# Substitutions in a nanobody against pyrrolidone-carboxylate peptidase

The target is pyrrolidone-carboxylate peptidase from *Brachyspira hyodysenteriae*.

Target sequence: MKALITGFEPFDKEEINPSWEAVSSLHNNIDDIEIIKLKLPTVFKKSYEKLFDSLENIKPDIVICVGQAGGRYEISLERVAVNIDDAGIKDNEGNQPIDEIIFNDGENAYFSRLPIKRIKEELNKISIPSAVSNTAGTFVCNHIMYSLLYYIKKNNLNIKGGFIHVPYITEQILDKPNTPYMTKDMIVKALEVIIKTSLYN

Starting nanobody, numbered sequentially along the chain: QWQLVESGGGLVQAGGSLRLSCTASGFTGVPDLMGWYRQTAGNEREWVAFIDTDGDTLYADSVKGRFTISRDNAKNTVYLQMNSLKPEDTAVYYCAAADEDDGYDLHWGQGTPVTVSS

Here is the predicted structure of the unmutated complex.
């Protein structure tokens, strides 16, 4: 079995992105699952272009996109992506779409294809805090989640897929008083549980 | 094997209200996620609202603040209270249900038409 796990480049004045720090720290194999890692640009459109090219070449059994959600206390299991780009800041190439449709021929929303409530239960068993989130925002993270699910649906693929938001890691908050975080090791373990729970059910 | 039956559609004047209901049968237990889509002629179905077994709700921006979804798990029934209706809400409304086991693949009802006159 093949799992494609993505993280993002740093953005918005951060020197690192906890999603890529955690994804790049995954072992190349978890049990009999081959882990393929992909770093996505934090850029509208270019992020899904790179993702789609990799999906066509790799043909994975599962795709999990991981992104940063600074200020959150837990792993966020994203339930839904919406067909809107509405950016509060510029991406890494200066794009800032406002109320723009991602794909004109797509549905207005797509739902996660991960067992997000079972994942929450399994993370609870190992004392890793998590929550189901009903909004991935309208920046590049929602953009890539929507695009992934659109691609799966449009191509009638029988693969699992979804999006996970992770908090800041400890390196990011050393100069940010009163700021929530999670250790990189906890995030890596969470991702391992997410992959196994999604494939072995 | 899942059957979803909608009711409560009809004709209403702009600014009016309607309450849709949908009863699910043929399930073992209660569907994990229930909700509503709508479709206008010549367009794709659009998501309107969803509610899970815990009562957590999701709304499309176009209906937020006007529509309220609720659920009676004992009756396997989901409701959509539609207030402050506009002519652009005219559509066929479809009940939908999903289970997390297949990544929320949707099962559909037959649809109930709603017409909002100006």
């Amino acid at each position: 079995m093949k799992a494609l796990i993505t993280g993002f480049e740093p953005f918005d004045k951060e020197e690192i992105n906890p999603s890529w720090e955690a994804v790049s720290s995954l072992h190349n194999n978890i049990d009999d699952i081959e882990i393929i890692k992909l770093k996505l640009p934090t850029v509208f459109k270019k992020s899904y272009e790179k993702l789609f090219d990799s999906l066509e070449n790799i043909k994975p059994d599962i795709v999990i996109c991981v992104g940063q959600a600074g200020g959150r206390y837990e792993i966020s299991l994203e339930r839904v992506a919406v067909n809107i780009d509405d950016a509060g800041i510029k991406d890494n190439e200066g794009n800032q779409p406002i109320d723009e449709i991602i794909f004109n021929d797509g549905e207005n929303a797509y739902f996660s294809r991960l067992p997000i409530k079972r994942i929450k239960e399994e993370l609870n068993k190992i004392s890793i805090p998590s929550a189901v989130s009903n909004t991935a925002g309208t920046f590049v993270c929602n953009h890539i989640m929507y695009s992934l699910l659109y691609y799966i649906k449009k191509n009638n693929l029988n693969i699992k897929g979804g999006f996970i938001h992770v908090p800041y890691i400890t390196e990011q908050i050393l100069d940010k008083p009163n700021t929530p975080y999670m250790t990189k090791d906890m995030i890596v373990k969470a991702l391992e549980v997410i992959i196994k729970t999604s494939l072995y059910n | 094997q899942w059957q979803l039956v909608e009711s409560g559609g009809g004709l209403v004047q702009a600014g009016g209200s309607l309450r849709l209901s949908c009863t699910a049968s043929g399930f073992t237990g209660v569907p994990d996620l229930m909700g509503w889509y709508r479709q206008t002629a010549g367009n794709e179905r659009e998501w309107v609202a969803f509610i899970d077994t815990d009562g957590d709700t999701l709304y499309a921006d176009s209906v937020k603040g006007r529509f309220t979804i609720s659920r009676d798990n004992a009756k396997n029934t989901v409701y959509l209270q539609m207030n402050s209706l506009k002519p652009e809400d005219t559509a066929v409304y479809y009940c939908a249900a999903a289970d997390e086991d297949d990544g929320y693949d949707l099962h559909w009802g037959q649809g109930t038409p709603v017409t909002v006159s100006s």

Every structure and binding outcome here comes from prediction, not measurement.

## Design 1: D56L+D101G

Two binder negative charges are removed, Asp56 in CDR2 and Asp101 in CDR3. The starting nanobody has no reliable placement on the target, so their partners are unknown. Predicted affinity decreases relative to the start. The placement remains uncertain, leaving no contacts to explain why.

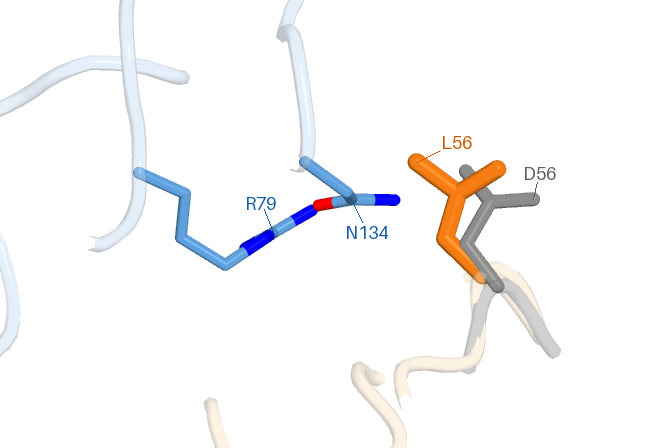
D56L near target Arg79 and Asn134, with the old side chain gray, the new one orange and target residues blue. The close-ups each come from a single predicted structure, whose polar contacts are dashed; the description keeps to bonds found in a majority of the models.

## Design 2: Y104G

Glycine replaces binder Tyr104, a CDR3 aromatic with no assignable partner. The design underperforms the start in silico. It also lacks a dependable pose, so a cost from losing the ring or loosening the loop is only conjecture.

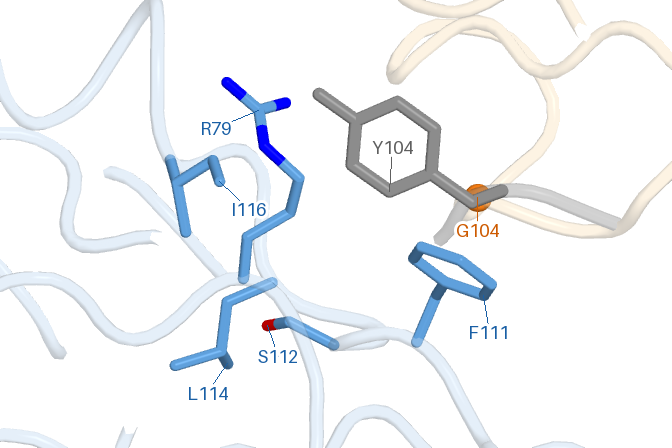
Y104G with target Arg79, Phe111, Ser112, Leu114 and Ile116.

## Design 3: D52W+T53Y

Large aromatics replace binder Asp52 and Thr53 in CDR2, whose contacts are undefined. This nanobody is predicted to bind more weakly than the start. No convincing interface emerges, and neither substitution can be blamed individually.

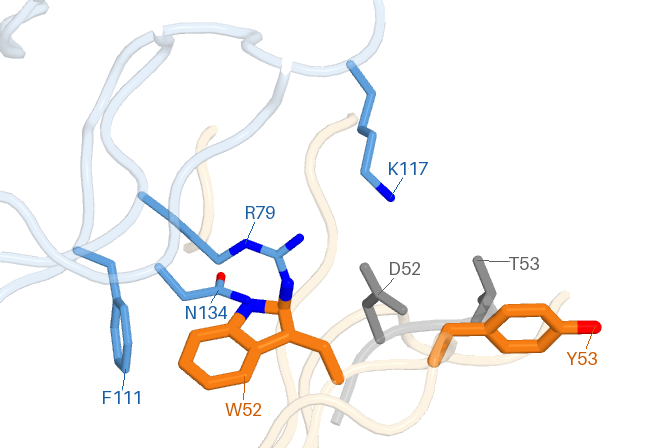
D52W+T53Y with target Arg79, Phe111, Lys117 and Asn134.

## Design 4: T57S

Binder Thr57 in CDR2, also without known contacts, loses a methyl group but keeps its hydroxyl. Predicted affinity is essentially unchanged. The pose stays unresolved, and the starting nanobody remains the current lead.

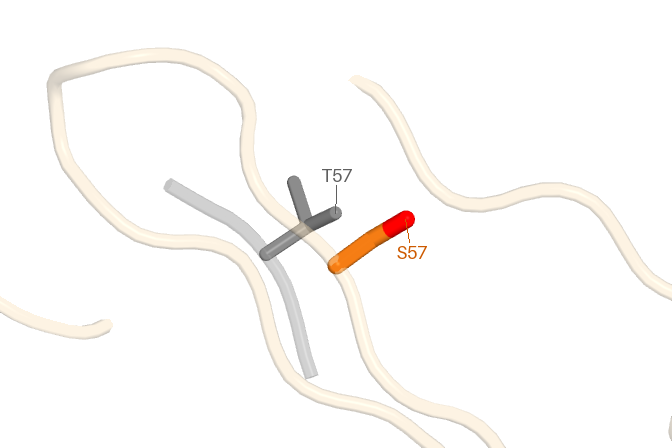
T57S, with no target residue near enough to draw.

## Design 5: L58N+G103E

Binder Leu58 in CDR2 becomes a polar amide, and Gly103 in CDR3 gains an acidic side chain. Neither has an established partner. The design performs about as well as the current lead in silico. It still has no trustworthy placement and is not carried forward.

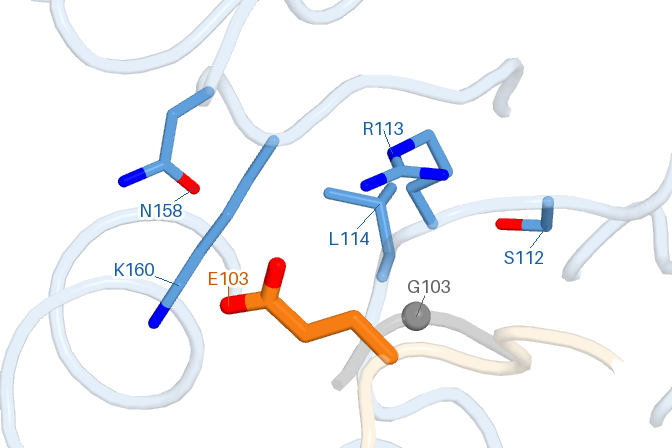
G103E with target Ser112, Arg113, Leu114, Asn158 and Lys160.

## Design 6: L106A

Binder Leu106 in CDR3, whose contacts are likewise unknown, shrinks to alanine. Predicted affinity increases, making this the current lead. Ala106 makes no consistent contact with the target, so the benefit is probably indirect: a smaller side chain may let CDR3 settle into a more suitable shape.

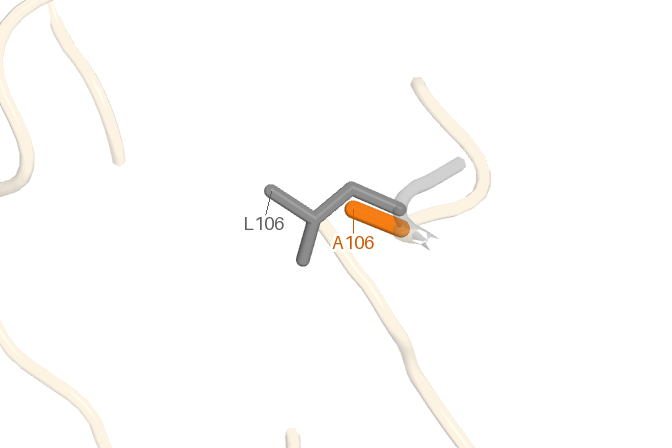
L106A, with no target residue within drawing range.

## Design 7: F50E+E100M

Binder Phe50 in CDR2, which rests against target Arg79 and Phe111, becomes glutamate. Binder Glu100 in CDR3, which lies against target Pro115, becomes methionine. Predicted affinity decreases sharply. The nanobody can no longer be placed reliably. Putting a charge where a ring was packed is plausibly costly, as is removing an acid near a basic surface, but the effects cannot be separated.

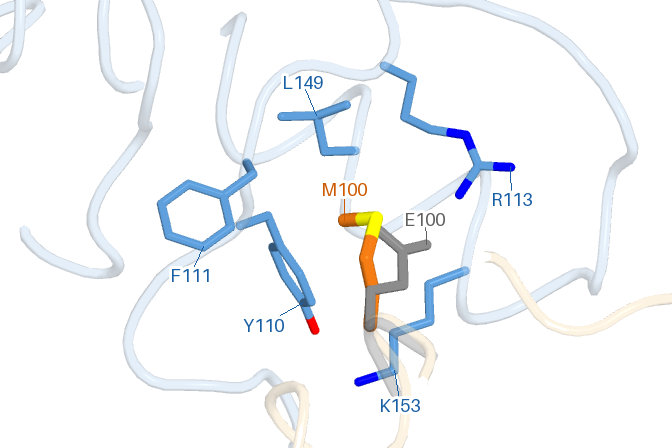
E100M, with the old binder overlaid on the new pose, near target Tyr110, Phe111, Arg113, Leu149 and Lys153.

## Design 8: T53S+L58I

Both substitutions are conservative changes in CDR2, where binder Thr53 grazes target Lys117 and binder Leu58 contacts target Val80. The pair is expected to enhance affinity and joins L106A in the current lead. Ser53 has no persistent contact, while Ile58 lies against target Arg79 and Asn134. Isoleucine branches closer to the backbone and may fit this patch better, although either substitution could be responsible.

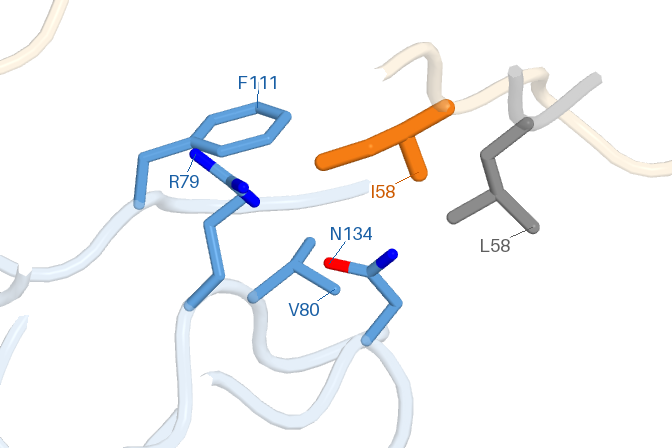
L58I with target Arg79, Val80, Phe111 and Asn134.

## Design 9: I58F+D101P

Binder Ile58, beside target Arg79 and Asn134, grows to phenylalanine. Proline replaces binder Asp101, which skims target Leu114, Pro115 and Arg118. The design underperforms the current lead in silico.

Phe58 meets target Val80, Val82 and Asn134, while Pro101 holds no lasting contact. The nanobody shifts: its Asp32 gains salt bridges to target Arg79 and Lys117, but its Trp47 leaves target Phe111 and its Asp52 loses the bridge to Lys117. The bulkier ring or the stiffer loop may force this exchange.

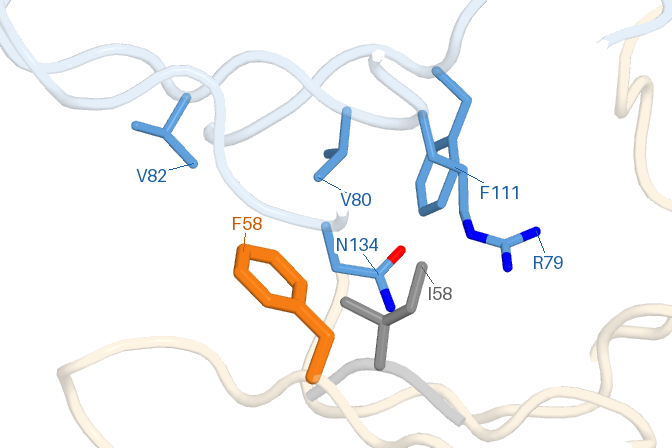
I58F with target Arg79, Val80, Val82, Phe111 and Asn134.

## Design 10: D52Q+E100D

Binder Asp52, salt-bridged to target Arg79 and Lys117, becomes neutral. Binder Glu100, which contacts target Pro115 and pairs with Arg118, is shortened by one carbon. The result is predicted to bind far more weakly. No reliable pose remains. Lost charge at 52, lost reach at 100, or both could undermine the salt bridges.

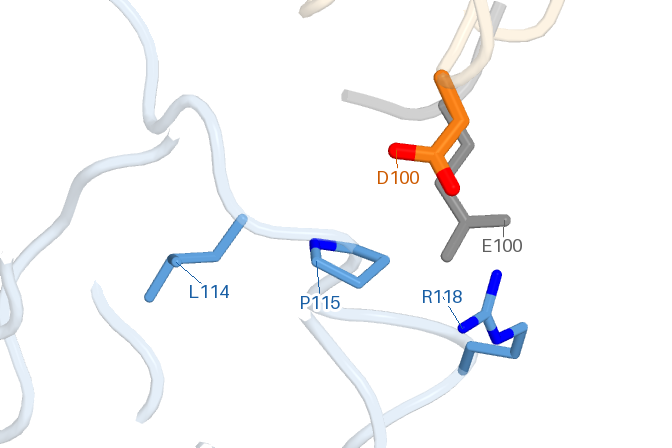
E100D with target Leu114, Pro115 and Arg118.

## Design 11: D54W+D101I

Hydrophobic residues replace two binder acids: Asp54 in CDR2, paired with target Lys117, and Asp101, in light contact with target Leu114, Pro115 and Arg118. This is expected to reduce affinity greatly. The placement becomes uncertain. Losing the bridge to Lys117 is a plausible cause, though added bulk at either position may contribute.

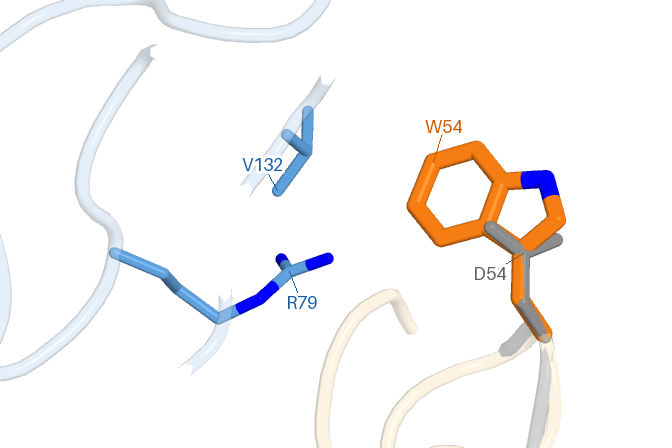
D54W, with the old binder superimposed on the new pose, near target Arg79 and Val132.

## Design 12: G103W+D105F

Two aromatics enter CDR3. Binder Gly103 only brushes target Arg113, whereas binder Asp105 forms salt bridges with target Arg113 and Lys153 and sits near the like-charged Glu107. Predicted affinity decreases.

In a shifted pose, Trp103 lies against target Arg79, Pro115, Ile116 and Lys117, and Phe105 against target Phe111. Binder Leu33 and Trp47 also gain packing, but binder Asp52 and Asp54 lose their bridges to Lys117. The added packing apparently fails to compensate for the lost charge pairs.

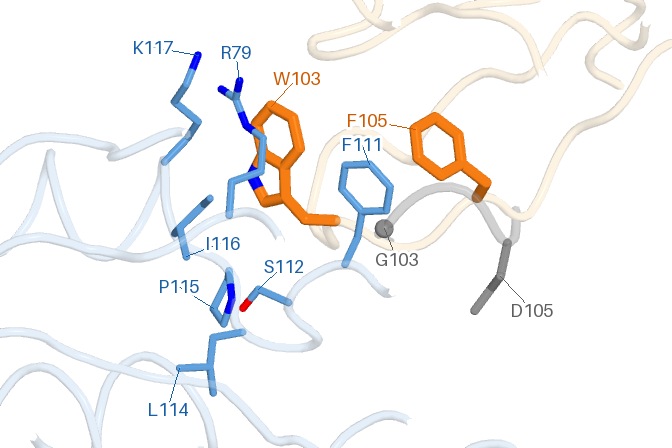
G103W+D105F, with the old binder overlaid on the new pose, near target Arg79, Phe111, Pro115, Ile116 and Lys117.

## Design 13: D56Q

Binder Asp56, salt-bridged to target Arg79, becomes a longer, neutral amide. The design underperforms the current lead in silico by a wide margin. Gln56 still reaches Arg79, but with a hydrogen bond. Elsewhere, binder Trp47 gains contact with target Asn108, and binder Gly103 and Tyr104 with target Arg113. A large loss despite these gains suggests that the charge at 56 matters.

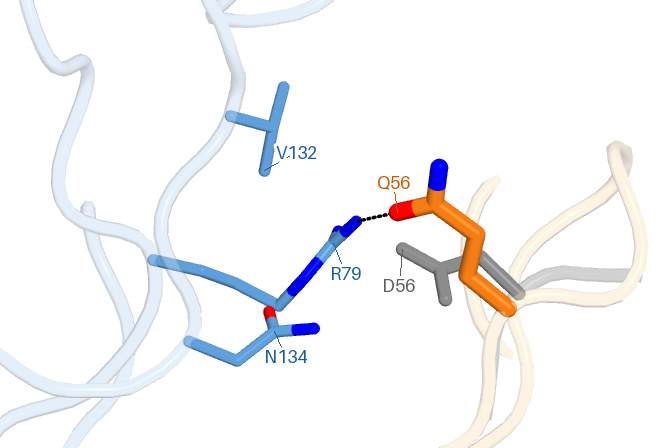
D56Q with target Arg79, Val132 and Asn134.

## Design 14: D105K

This substitution reverses the charge of binder Asp105, which sits near target Glu107 and pairs with target Arg113 and Lys153. Predicted affinity decreases steeply. The nanobody loses its defined pose, probably because repulsion from the basic residues outweighs any attraction to Glu107.

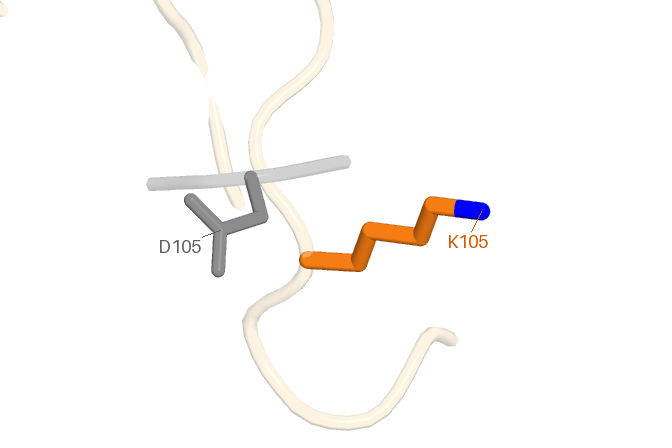
D105K, with the old binder laid over the new pose and no target residue near enough to draw.

## Design 15: D105E

Binder Asp105, the partner of target Arg113 and Lys153, keeps its charge and lengthens by one carbon. The design is predicted to bind more weakly. Glu105 retains both bridges, and binder Asp32, Leu33 and Trp47 gain contacts with target Lys117, Arg79 and Asn108, respectively. The contacts do not explain the loss, though a more flexible side chain may cost more to hold in place.

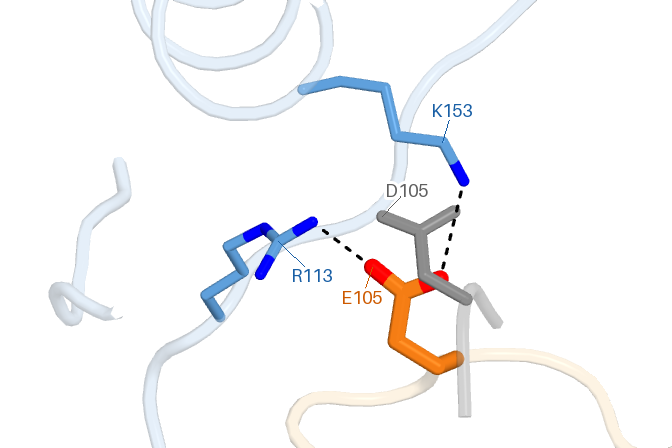
D105E with target Arg113 and Lys153.

## Design 16: A98L

Binder Ala98 in CDR3, which has no stable target contact, grows to leucine. The design is predicted to bind much more tightly and becomes the current lead. Leu98 itself only grazes target Phe111. However, binder Gly103 gains a backbone hydrogen bond to target Arg113, and binder Tyr104 settles against target Arg113 and Leu114. Leucine may therefore act mainly by supporting a favorable CDR3 shape.

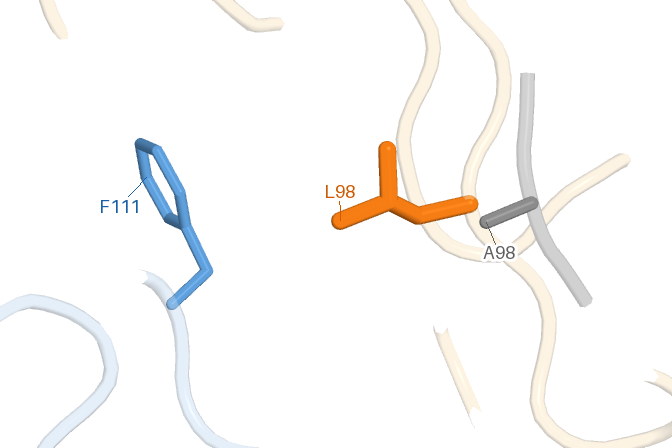
A98L with target Phe111.

## What the target wants from a binder

Design 16 is the best overall. It carries T53S+L58I+A98L+L106A, far outperforms the start in silico and has a confidently modelled interface.

Final sequence: QWQLVESGGGLVQAGGSLRLSCTASGFTGVPDLMGWYRQTAGNEREWVAFIDSDGDTIYADSVKGRFTISRDNAKNTVYLQMNSLKPEDTAVYYCAALDEDDGYDAHWGQGTPVTVSS

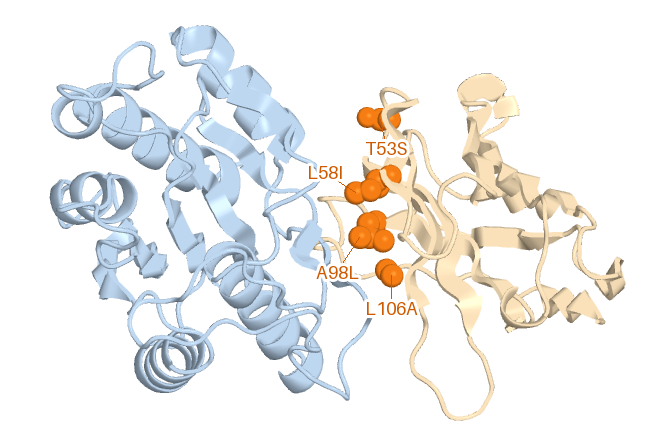
The final complex, with the target pale blue, the binder pale orange and side chains that differ from the start as orange spheres.

The predictions favor acids facing the target's basic residues. In CDR2, binder Asp52 pairs with target Arg79 and Lys117, Asp54 with Lys117, and Asp56 with Arg79 while hydrogen-bonding to target Asn134. In CDR3, binder Glu100 pairs with target Arg118, and Asp105 with target Arg113. Single substitutions support aspartate at 56 and 105, whereas the evidence at 52, 54 and 100 comes from paired changes.

They also favor aromatic and aliphatic packing beside those charges. Binder Trp47 and Phe50 lie against target Phe111, with Trp47 also contacting target Ala109 and making a backbone hydrogen bond to Asn108. Binder Ile58 meets target Asn134, and binder Tyr104 covers target Arg113, Leu114 and Pro115. Leucine at binder position 98 and alanine at 106 appear to help indirectly, perhaps by shaping CDR3.

The predictions argue against neutralizing binder Asp56, reversing or lengthening Asp105, and trading salt bridges for bulky aromatics. Extra contacts alone do not ensure higher predicted affinity.